A nanobody against a DUF3781 domain protein from Ruminococcus

How do you grip a surface where oily and charged groups lie side by side? Our target, a DUF3781 domain-containing protein from Ruminococcus, poses that problem. Its site mixes hydrophobic side chains with acidic ones and with exposed loop backbone, and any polar group that a binder covers gives up water and needs a new partner.

Here is the target sequence: MKDNIELLKHIDELHTTDMGELRIARNTGCAPANAVEFCREIITDCDAVITRRGKNFYALCGGIEITVNASSFTIITAHKHRENIDN

And here is the starting nanobody: QVQLQESGGGLVQAGGSLRLSCAAAGRLSSRGSVGWFRQAPGKEREFVGTMMLKSGVAYYADSVKGRFIISRDNAKNTVYLQMNSLKPEDTAVYYCAAAEKFDTRESAYQYWGQGTQVTVSS

In silico complex, binder last:
Amino acid sequence: MKDNIELLKHIDELHTTDMGELRIARNTGCAPANAVEFCREIITDCDAVITRRGKNFYALCGGIEITVNASSFTIITAHKHRENIDN
Amino acid sequence: QVQLQESGGGLVQAGGSLRLSCAAAGRLSSRGSVGWFRQAPGKEREFVGTMMLKSGVAYYADSVKGRFIISRDNAKNTVYLQMNSLKPEDTAVYYCAAAEKFDTRESAYQYWGQGTQVTVSS
Repeated sequence: MKDNIELLKHIDELHTTDMGELRIARNTGCAPANAVEFCREIITDCDAVITRRGKNFYALCGGIEITVNASSFTIITAHKHRENIDN
Repeated sequence: QVQLQESGGGLVQAGGSLRLSCAAAGRLSSRGSVGWFRQAPGKEREFVGTMMLKSGVAYYADSVKGRFIISRDNAKNTVYLQMNSLKPEDTAVYYCAAAEKFDTRESAYQYWGQGTQVTVSS
């Protein structure tokens, strides 16, 4: 509940780096220019489950996980979520 | 209720291109998605890609990204699948489907078209 509110309060601050755009595009197939909008829509409109672990928010919906730095609101990555990855 | 109708399938040589259309009748959820799935003979139906209707941004399966492009018309009642650099392994029945939110899993898609055959010859 609190994690949803905190991330959503800063939704317009979401951004990523040039390298982040390329990484997200590679992982998702979207155009690099769409990377931030793809992630914003997952976070806001997909009924995502948002948690904070350490320095990052993790938003999960539809089989996609999005990682956002909680201090800068930089999108670090977006990728297909794998339930059994425990490393 | 939403009705979906695919068209544009056919026979094409490897390396070629083909564009499929998915005409939607009825009211799609504004937070929903319209996507494409395909089923090759003897295989399970697999996710190809989906477009989020609010933004128009699409997400693609690894096997097709960089080659396939999902788009839509200005009236937002037809979604297209542009298939480029086609390979024999792209041969399948292609289905369009609609869901009430973004999802890559076919179980989340409530409305389905009847399918259109795409055959890629070597």

Residues are numbered sequentially along each chain, without an antibody numbering scheme. All the structures are computed, and the effects on binding are estimates that no experiment has checked.

At the start, the binder's CDR2 lies against a target helix bearing Phe38, Glu41 and Asp45. Its CDR1 reaches the target's Asp45 and Asp47, and its CDR3 runs from that helix to the loop at Gly62. Each candidate is built on the best design so far and compared with it.

We begin with M52F, in CDR2, which ranks lower. The binder's Met52 rests on the target's Phe38 and Glu41, and with phenylalanine there the model finds no reliable pose. A flexible chain may follow this helix more easily than a rigid ring can.

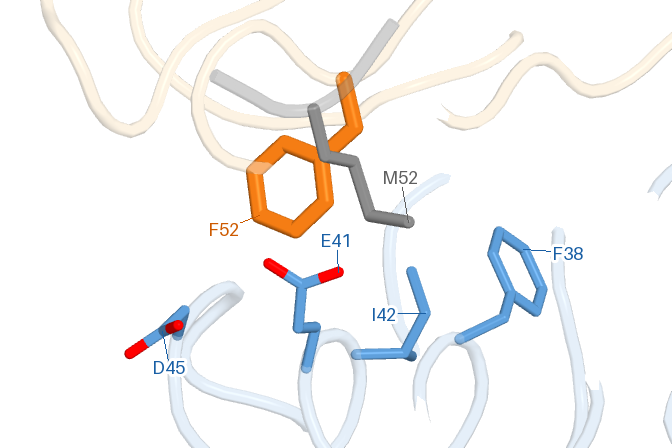
M52F beside the target's Phe38, Glu41, Ile42 and Asp45, with the old side chain gray, the new one orange and target residues blue. In every panel, a dashed line is a polar contact in that particular model; only those that persist from model to model count as bonds in the text.

F102R, in CDR3, is predicted to be harmful. The binder's Phe102 touches the target's Phe38, Ile42, Cys46, Gly62 and Ile64, a largely nonpolar patch. The arginine version cannot be placed with confidence, plausibly because a charge is costly to bury there.

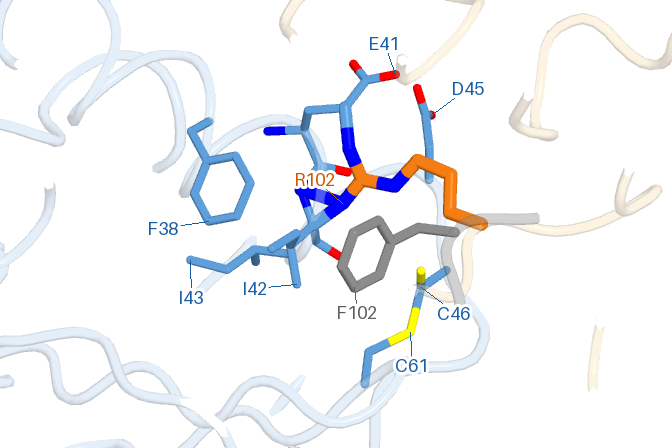
F102R with target residues including Phe38, Ile42 and Cys46.

With A58L, in CDR2, we get a predicted loss. The binder's Ala58 only grazes the target's Cys30, and the leucine variant has no dependable pose, so the contacts leave the loss unexplained.

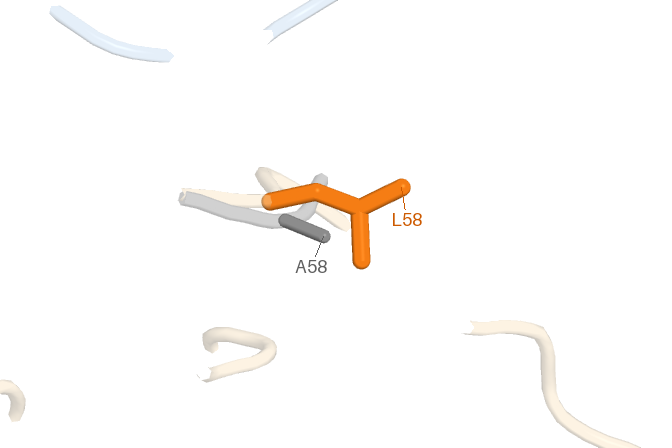
A58L laid onto the earlier design's pose, with no target residue near enough to draw.

F102H+D103E is expected to reduce affinity. It puts a more polar ring on the nonpolar patch and lengthens the binder's Asp103, which sits against the target's Gly62. The arrangement of the complex becomes uncertain, and either substitution could be responsible.

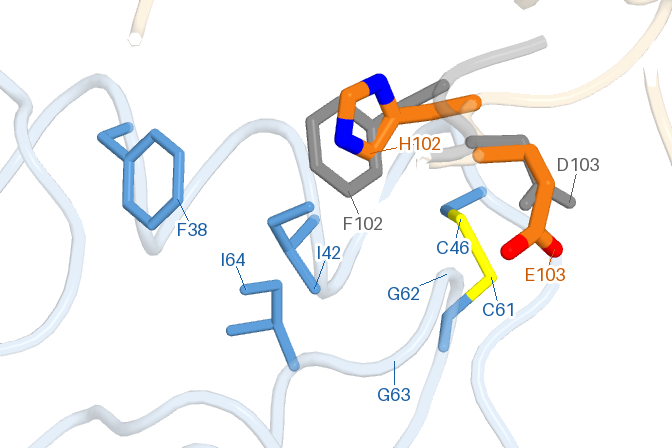
F102H+D103E near the target's Phe38, Ile42, Cys46, Gly62 and Ile64.

D103T by itself also ranks lower. Threonine removes a charge and adds a branch beside the target's Gly62, and no convincing pose emerges. The aspartate's modest contact with that glycine does not tell us why.

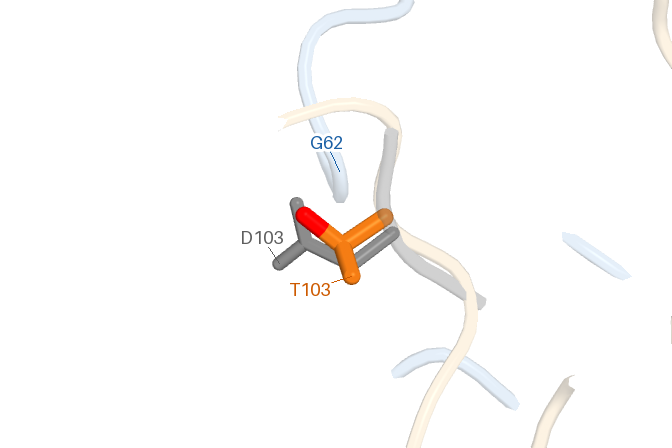
D103T next to the target's Gly62.

For S55F+F102Y, the prediction is a loss. The binder's Ser55, in CDR2, hydrogen-bonds to the target's Glu41, which a phenylalanine side chain cannot do, while tyrosine brings a hydroxyl to the nonpolar patch. Both are possible costs, but the pose is too uncertain to separate them. We still hold the starting design.

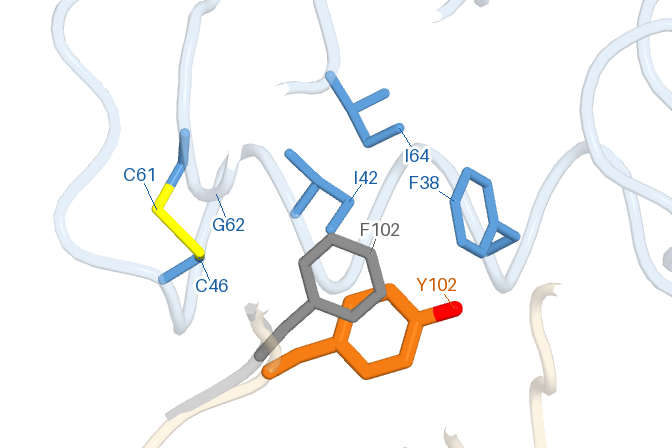
F102Y, with the variant laid onto the earlier pose, near the target's Phe38, Ile42, Cys46 and Ile64.

T104I+R105N, in CDR3, brings a large predicted gain. The binder's Thr104 had a hydrogen bond to the backbone of the target's Gly62. Ile104 bonds to that glycine backbone to backbone and also packs against the target's Gly63, Ile64 and Lys80. The binder's Arg105 had no lasting contact, and Asn105 just brushes the two glycines. The added nonpolar packing is an appealing explanation, though removing the arginine may matter too, and we cannot divide the credit. Both substitutions go forward in the new best design so far.

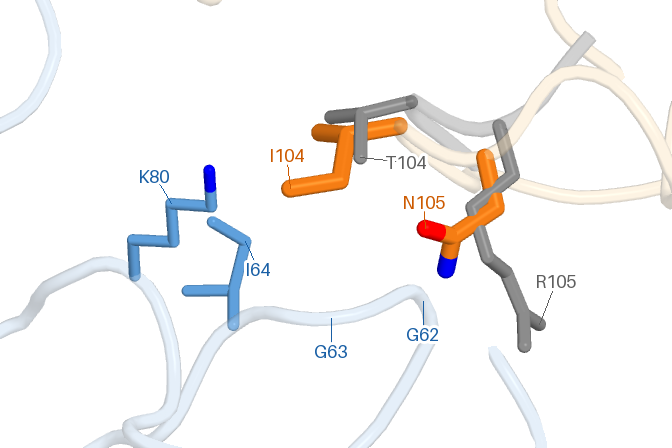
T104I+R105N with the target's Gly62, Gly63, Ile64 and Lys80.

M52Y+V57T, in CDR2, is predicted to be severely damaging. Tyr52 lies against the target's Asp45 and gives up methionine's contacts with Phe38 and Glu41. The binder's Val57 had covered the target's Asn34 and Phe38, whereas Thr57, similar in shape but polar, only skims Phe38 and Glu41. Both positions withdraw from Phe38, which suggests that covering this ring matters.

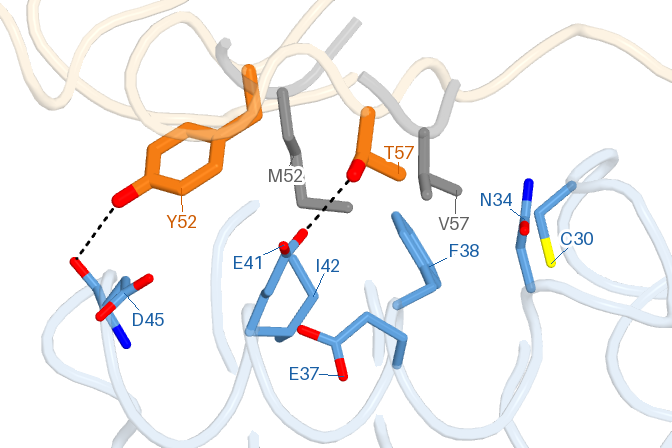
M52Y+V57T near the target's Asn34, Phe38, Glu41 and Asp45.

F102K ranks far lower. The aromatic packing around the target's Phe38 and Ile42 gives way to a complex with no trustworthy pose. As with arginine, a positive charge seems ill suited to this patch, even with acidic residues nearby.

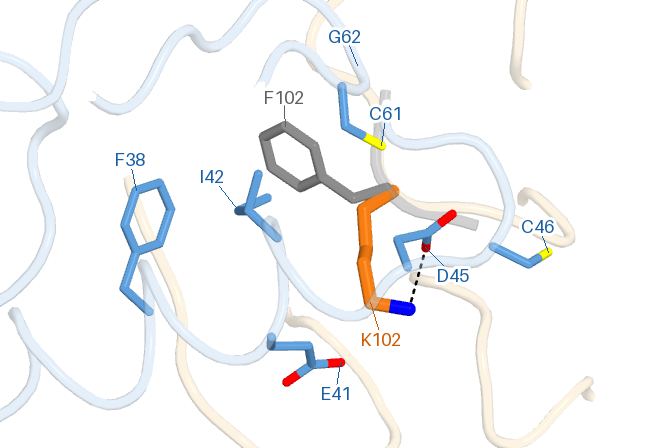
F102K with target residues including Phe38, Glu41, Ile42, Asp45 and Cys46.

Next, R31K+I104F is expected to reduce affinity sharply. The binder's Arg31, in CDR1, rests on the target's Asp45, hydrogen-bonds to its backbone and forms a salt bridge with Asp47. Lysine keeps the charge but lacks arginine's broad fan of hydrogen-bond donors, and Phe104 may be too bulky beside the glycine loop. With no settled pose and both changed together, these remain guesses.

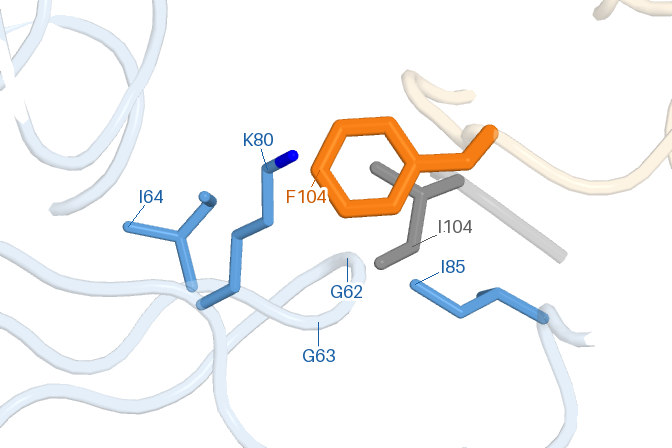
I104F near the target's Gly62, Gly63, Ile64, Lys80 and Ile85.

R31L+M52I gives a predicted loss. Leu31 keeps no stable contact with the target, and Ile52 packs on Glu41, Ile42 and Asp45 but leaves Phe38. The neighbors shift as well. The binder's Lys54 loses its salt bridge to the target's Asp45, Ser55 trades its hydrogen bond with Glu41 for simple packing, and Val57 leaves Asn34. The binder's Lys101 picks up the target's Cys46 and Asp47, apparently too little to repay the lost polar bonds.

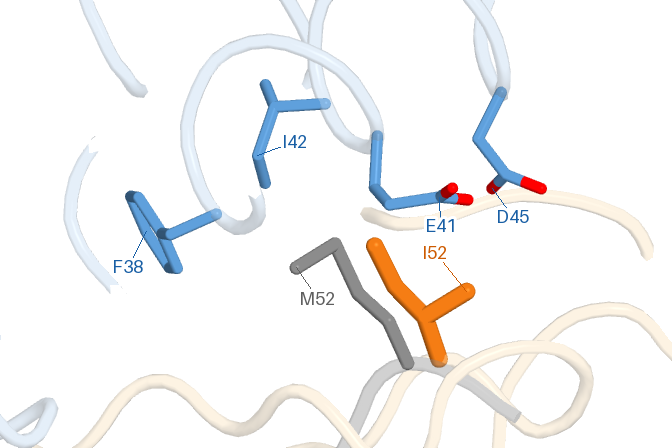
M52I against the target's Phe38, Glu41, Ile42 and Asp45.

R31V changes that CDR1 position alone, and it is predicted to be harmful. Short and uncharged, valine replaces none of arginine's contacts with the target's Asp45 and Asp47. Here we have direct evidence that the arginine contributes in the model.

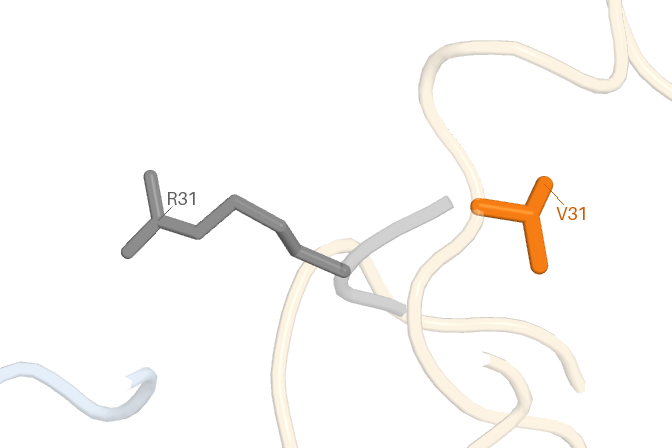
R31V, with the old binder laid onto the new pose and no target residue close enough to show.

With F102V, the predicted loss is large. Valine still touches the target's Ile42 and Cys46, but no longer Phe38, Gly62 or Ile64. Being hydrophobic is evidently not enough: the side chain seems to need the breadth to span helix, loop and strand.

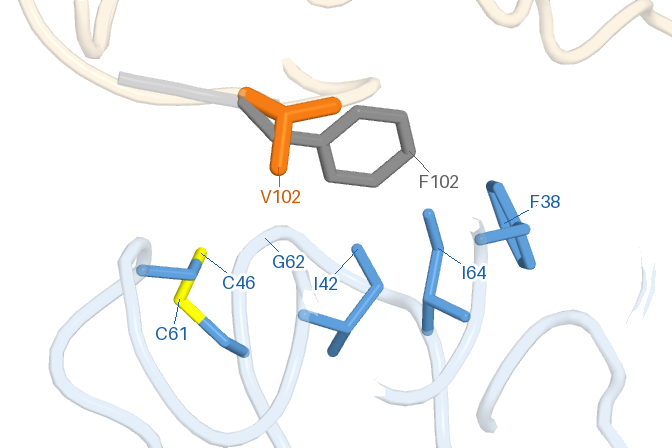
F102V among the target's Phe38, Ile42, Cys46, Cys61, Gly62 and Ile64.

R31Y ranks lower. Tyrosine is long and can donate a hydrogen bond, yet it finds no steady partner in place of the target's Asp45 and Asp47, and the binder's Phe102 slips off the target's Cys46. This acidic spot appears to suit arginine's combination of charge and donors.

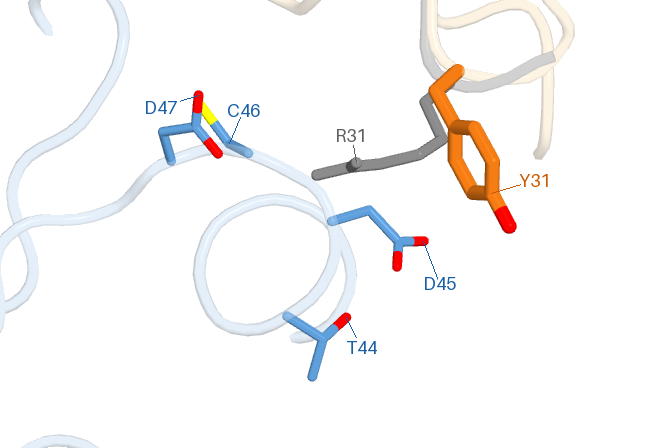
R31Y near the target's Thr44, Asp45, Cys46 and Asp47.

Y59I, in CDR2, is expected to enhance affinity. The binder's Tyr59 lay on the target's Thr28, Phe38 and Ile64, and isoleucine keeps Thr28 and Phe38. The gains appear elsewhere. The binder's Met52 reaches the target's Ile42, and two framework residues engage the target's Lys80, Tyr60 through a backbone hydrogen bond and Asp62 through a salt bridge. In exchange, the binder's Lys65 loses a hydrogen bond to the backbone of the target's Asn27, and Ile104 comes off Ile64. The smaller side chain may let the nanobody settle differently. Y59I joins T104I+R105N in the best design so far.

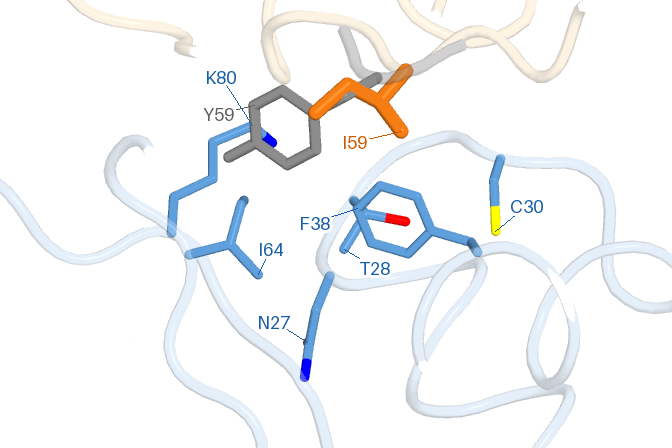
Y59I with target residues including Thr28, Phe38, Ile64 and Lys80.

On this background, D103T is predicted to be harmless, ranking about level. Threonine sits against the target's Gly62 just as aspartate does, and the binder's Ile104 regains the target's Ile64. The same substitution ranked lower in the starting design, so its effect depends on context, perhaps because the interface now has more support. With no clear advantage, we keep Asp103.

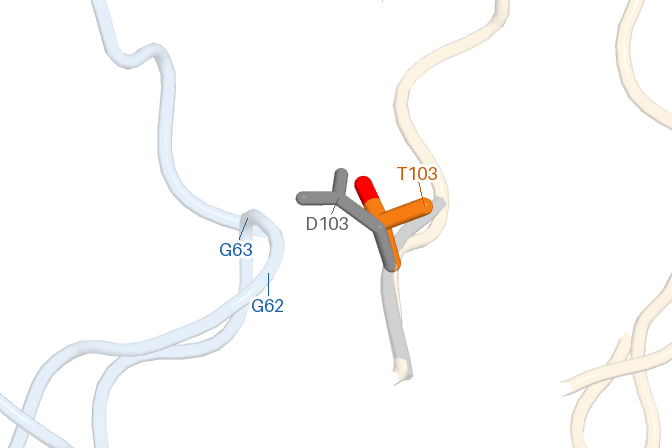
D103T beside the target's Gly62 and Gly63.

F102Y, this time alone, is expected to reduce affinity. Tyrosine retains the target's Phe38, Ile42 and Cys46 but loses Gly62 and Ile64, and a salt bridge between the binder's Lys101 and the target's Asp47 disappears. One added hydroxyl seems enough to unseat the ring from part of its patch.

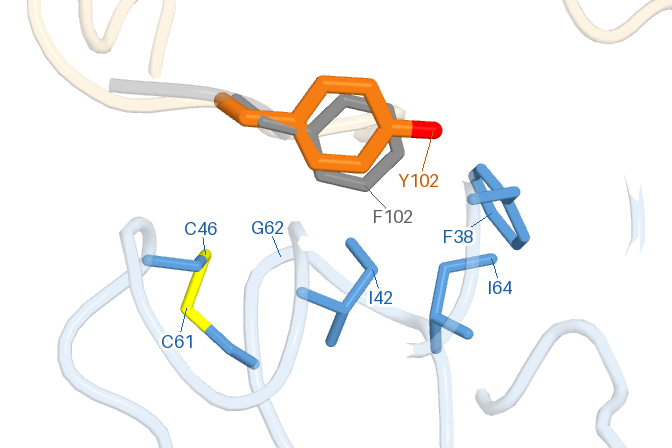
F102Y among the target's Phe38, Ile42, Cys46, Cys61, Gly62 and Ile64.

V57I, in CDR2, is predicted to be advantageous. Isoleucine preserves valine's contacts with the target's Asn34 and Phe38 and extends to Glu37. The extra carbon probably covers more of the helix while keeping the branched, nonpolar shape. This substitution is kept.

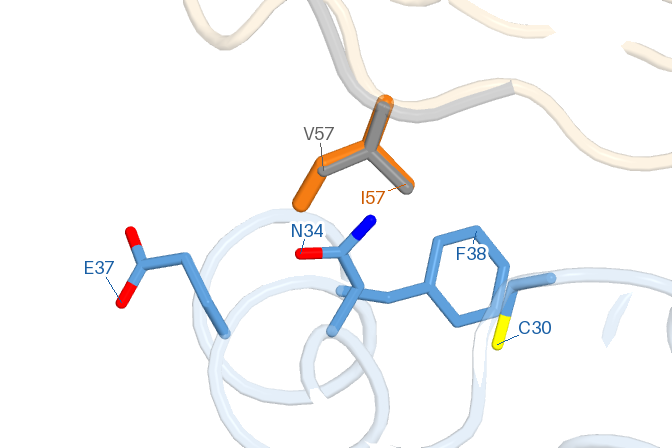
V57I with the target's Cys30, Asn34, Glu37 and Phe38.

That makes V57I+Y59I+T104I+R105N the best design overall. It ranks far higher than the start, and its interface is modeled with confidence.

Its sequence is: QVQLQESGGGLVQAGGSLRLSCAAAGRLSSRGSVGWFRQAPGKEREFVGTMMLKSGIAIYADSVKGRFIISRDNAKNTVYLQMNSLKPEDTAVYYCAAAEKFDINESAYQYWGQGTQVTVSS

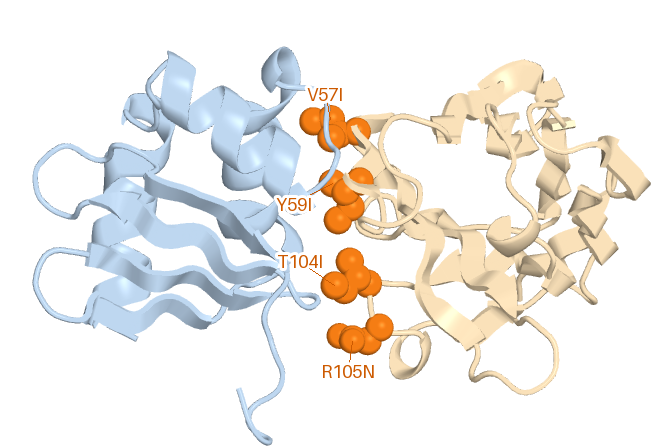
The whole final complex, with the target pale blue, the binder pale orange and the side chains that differ from the start as orange spheres.

So what does this target want from a binder? The predictions favor close nonpolar packing around its Phe38, Ile42 and Ile64. The binder's position 102 does best as phenylalanine, since charged, more polar and smaller replacements all rank lower. Around it, they favor a flexible methionine at 52 and isoleucines at 57 and 59, all touching the target's Phe38 in the final model, where Ile59 also reaches Ile64. Along the target's Gly62, Gly63 and Lys80 they favor the binder's Ile104, with the caveat that it was only ever introduced together with Asn105.

At the polar rim, the predictions favor the binder's Arg31 facing the target's Asp45 and Asp47. The final model also pairs the binder's Lys54 with Asp45, Ser55 with Glu41, and Asp62 with Lys80, while the binder's Tyr60 and Lys65 hydrogen-bond to the target's backbone at Thr28 and Arg26, although none of these was varied alone. Position 103 tolerates threonine only in the improved background.

They advise against charge or a hydroxyl at the binder's position 102, uncharged residues at 31, an aromatic ring at 52 and leucine at 58. Threonine at 57 and phenylalanine at 55 or 104 are suspect too, though each appears only in a pair. In these models, the target prefers well-fitted nonpolar side chains at the center and complementary charges at the edge.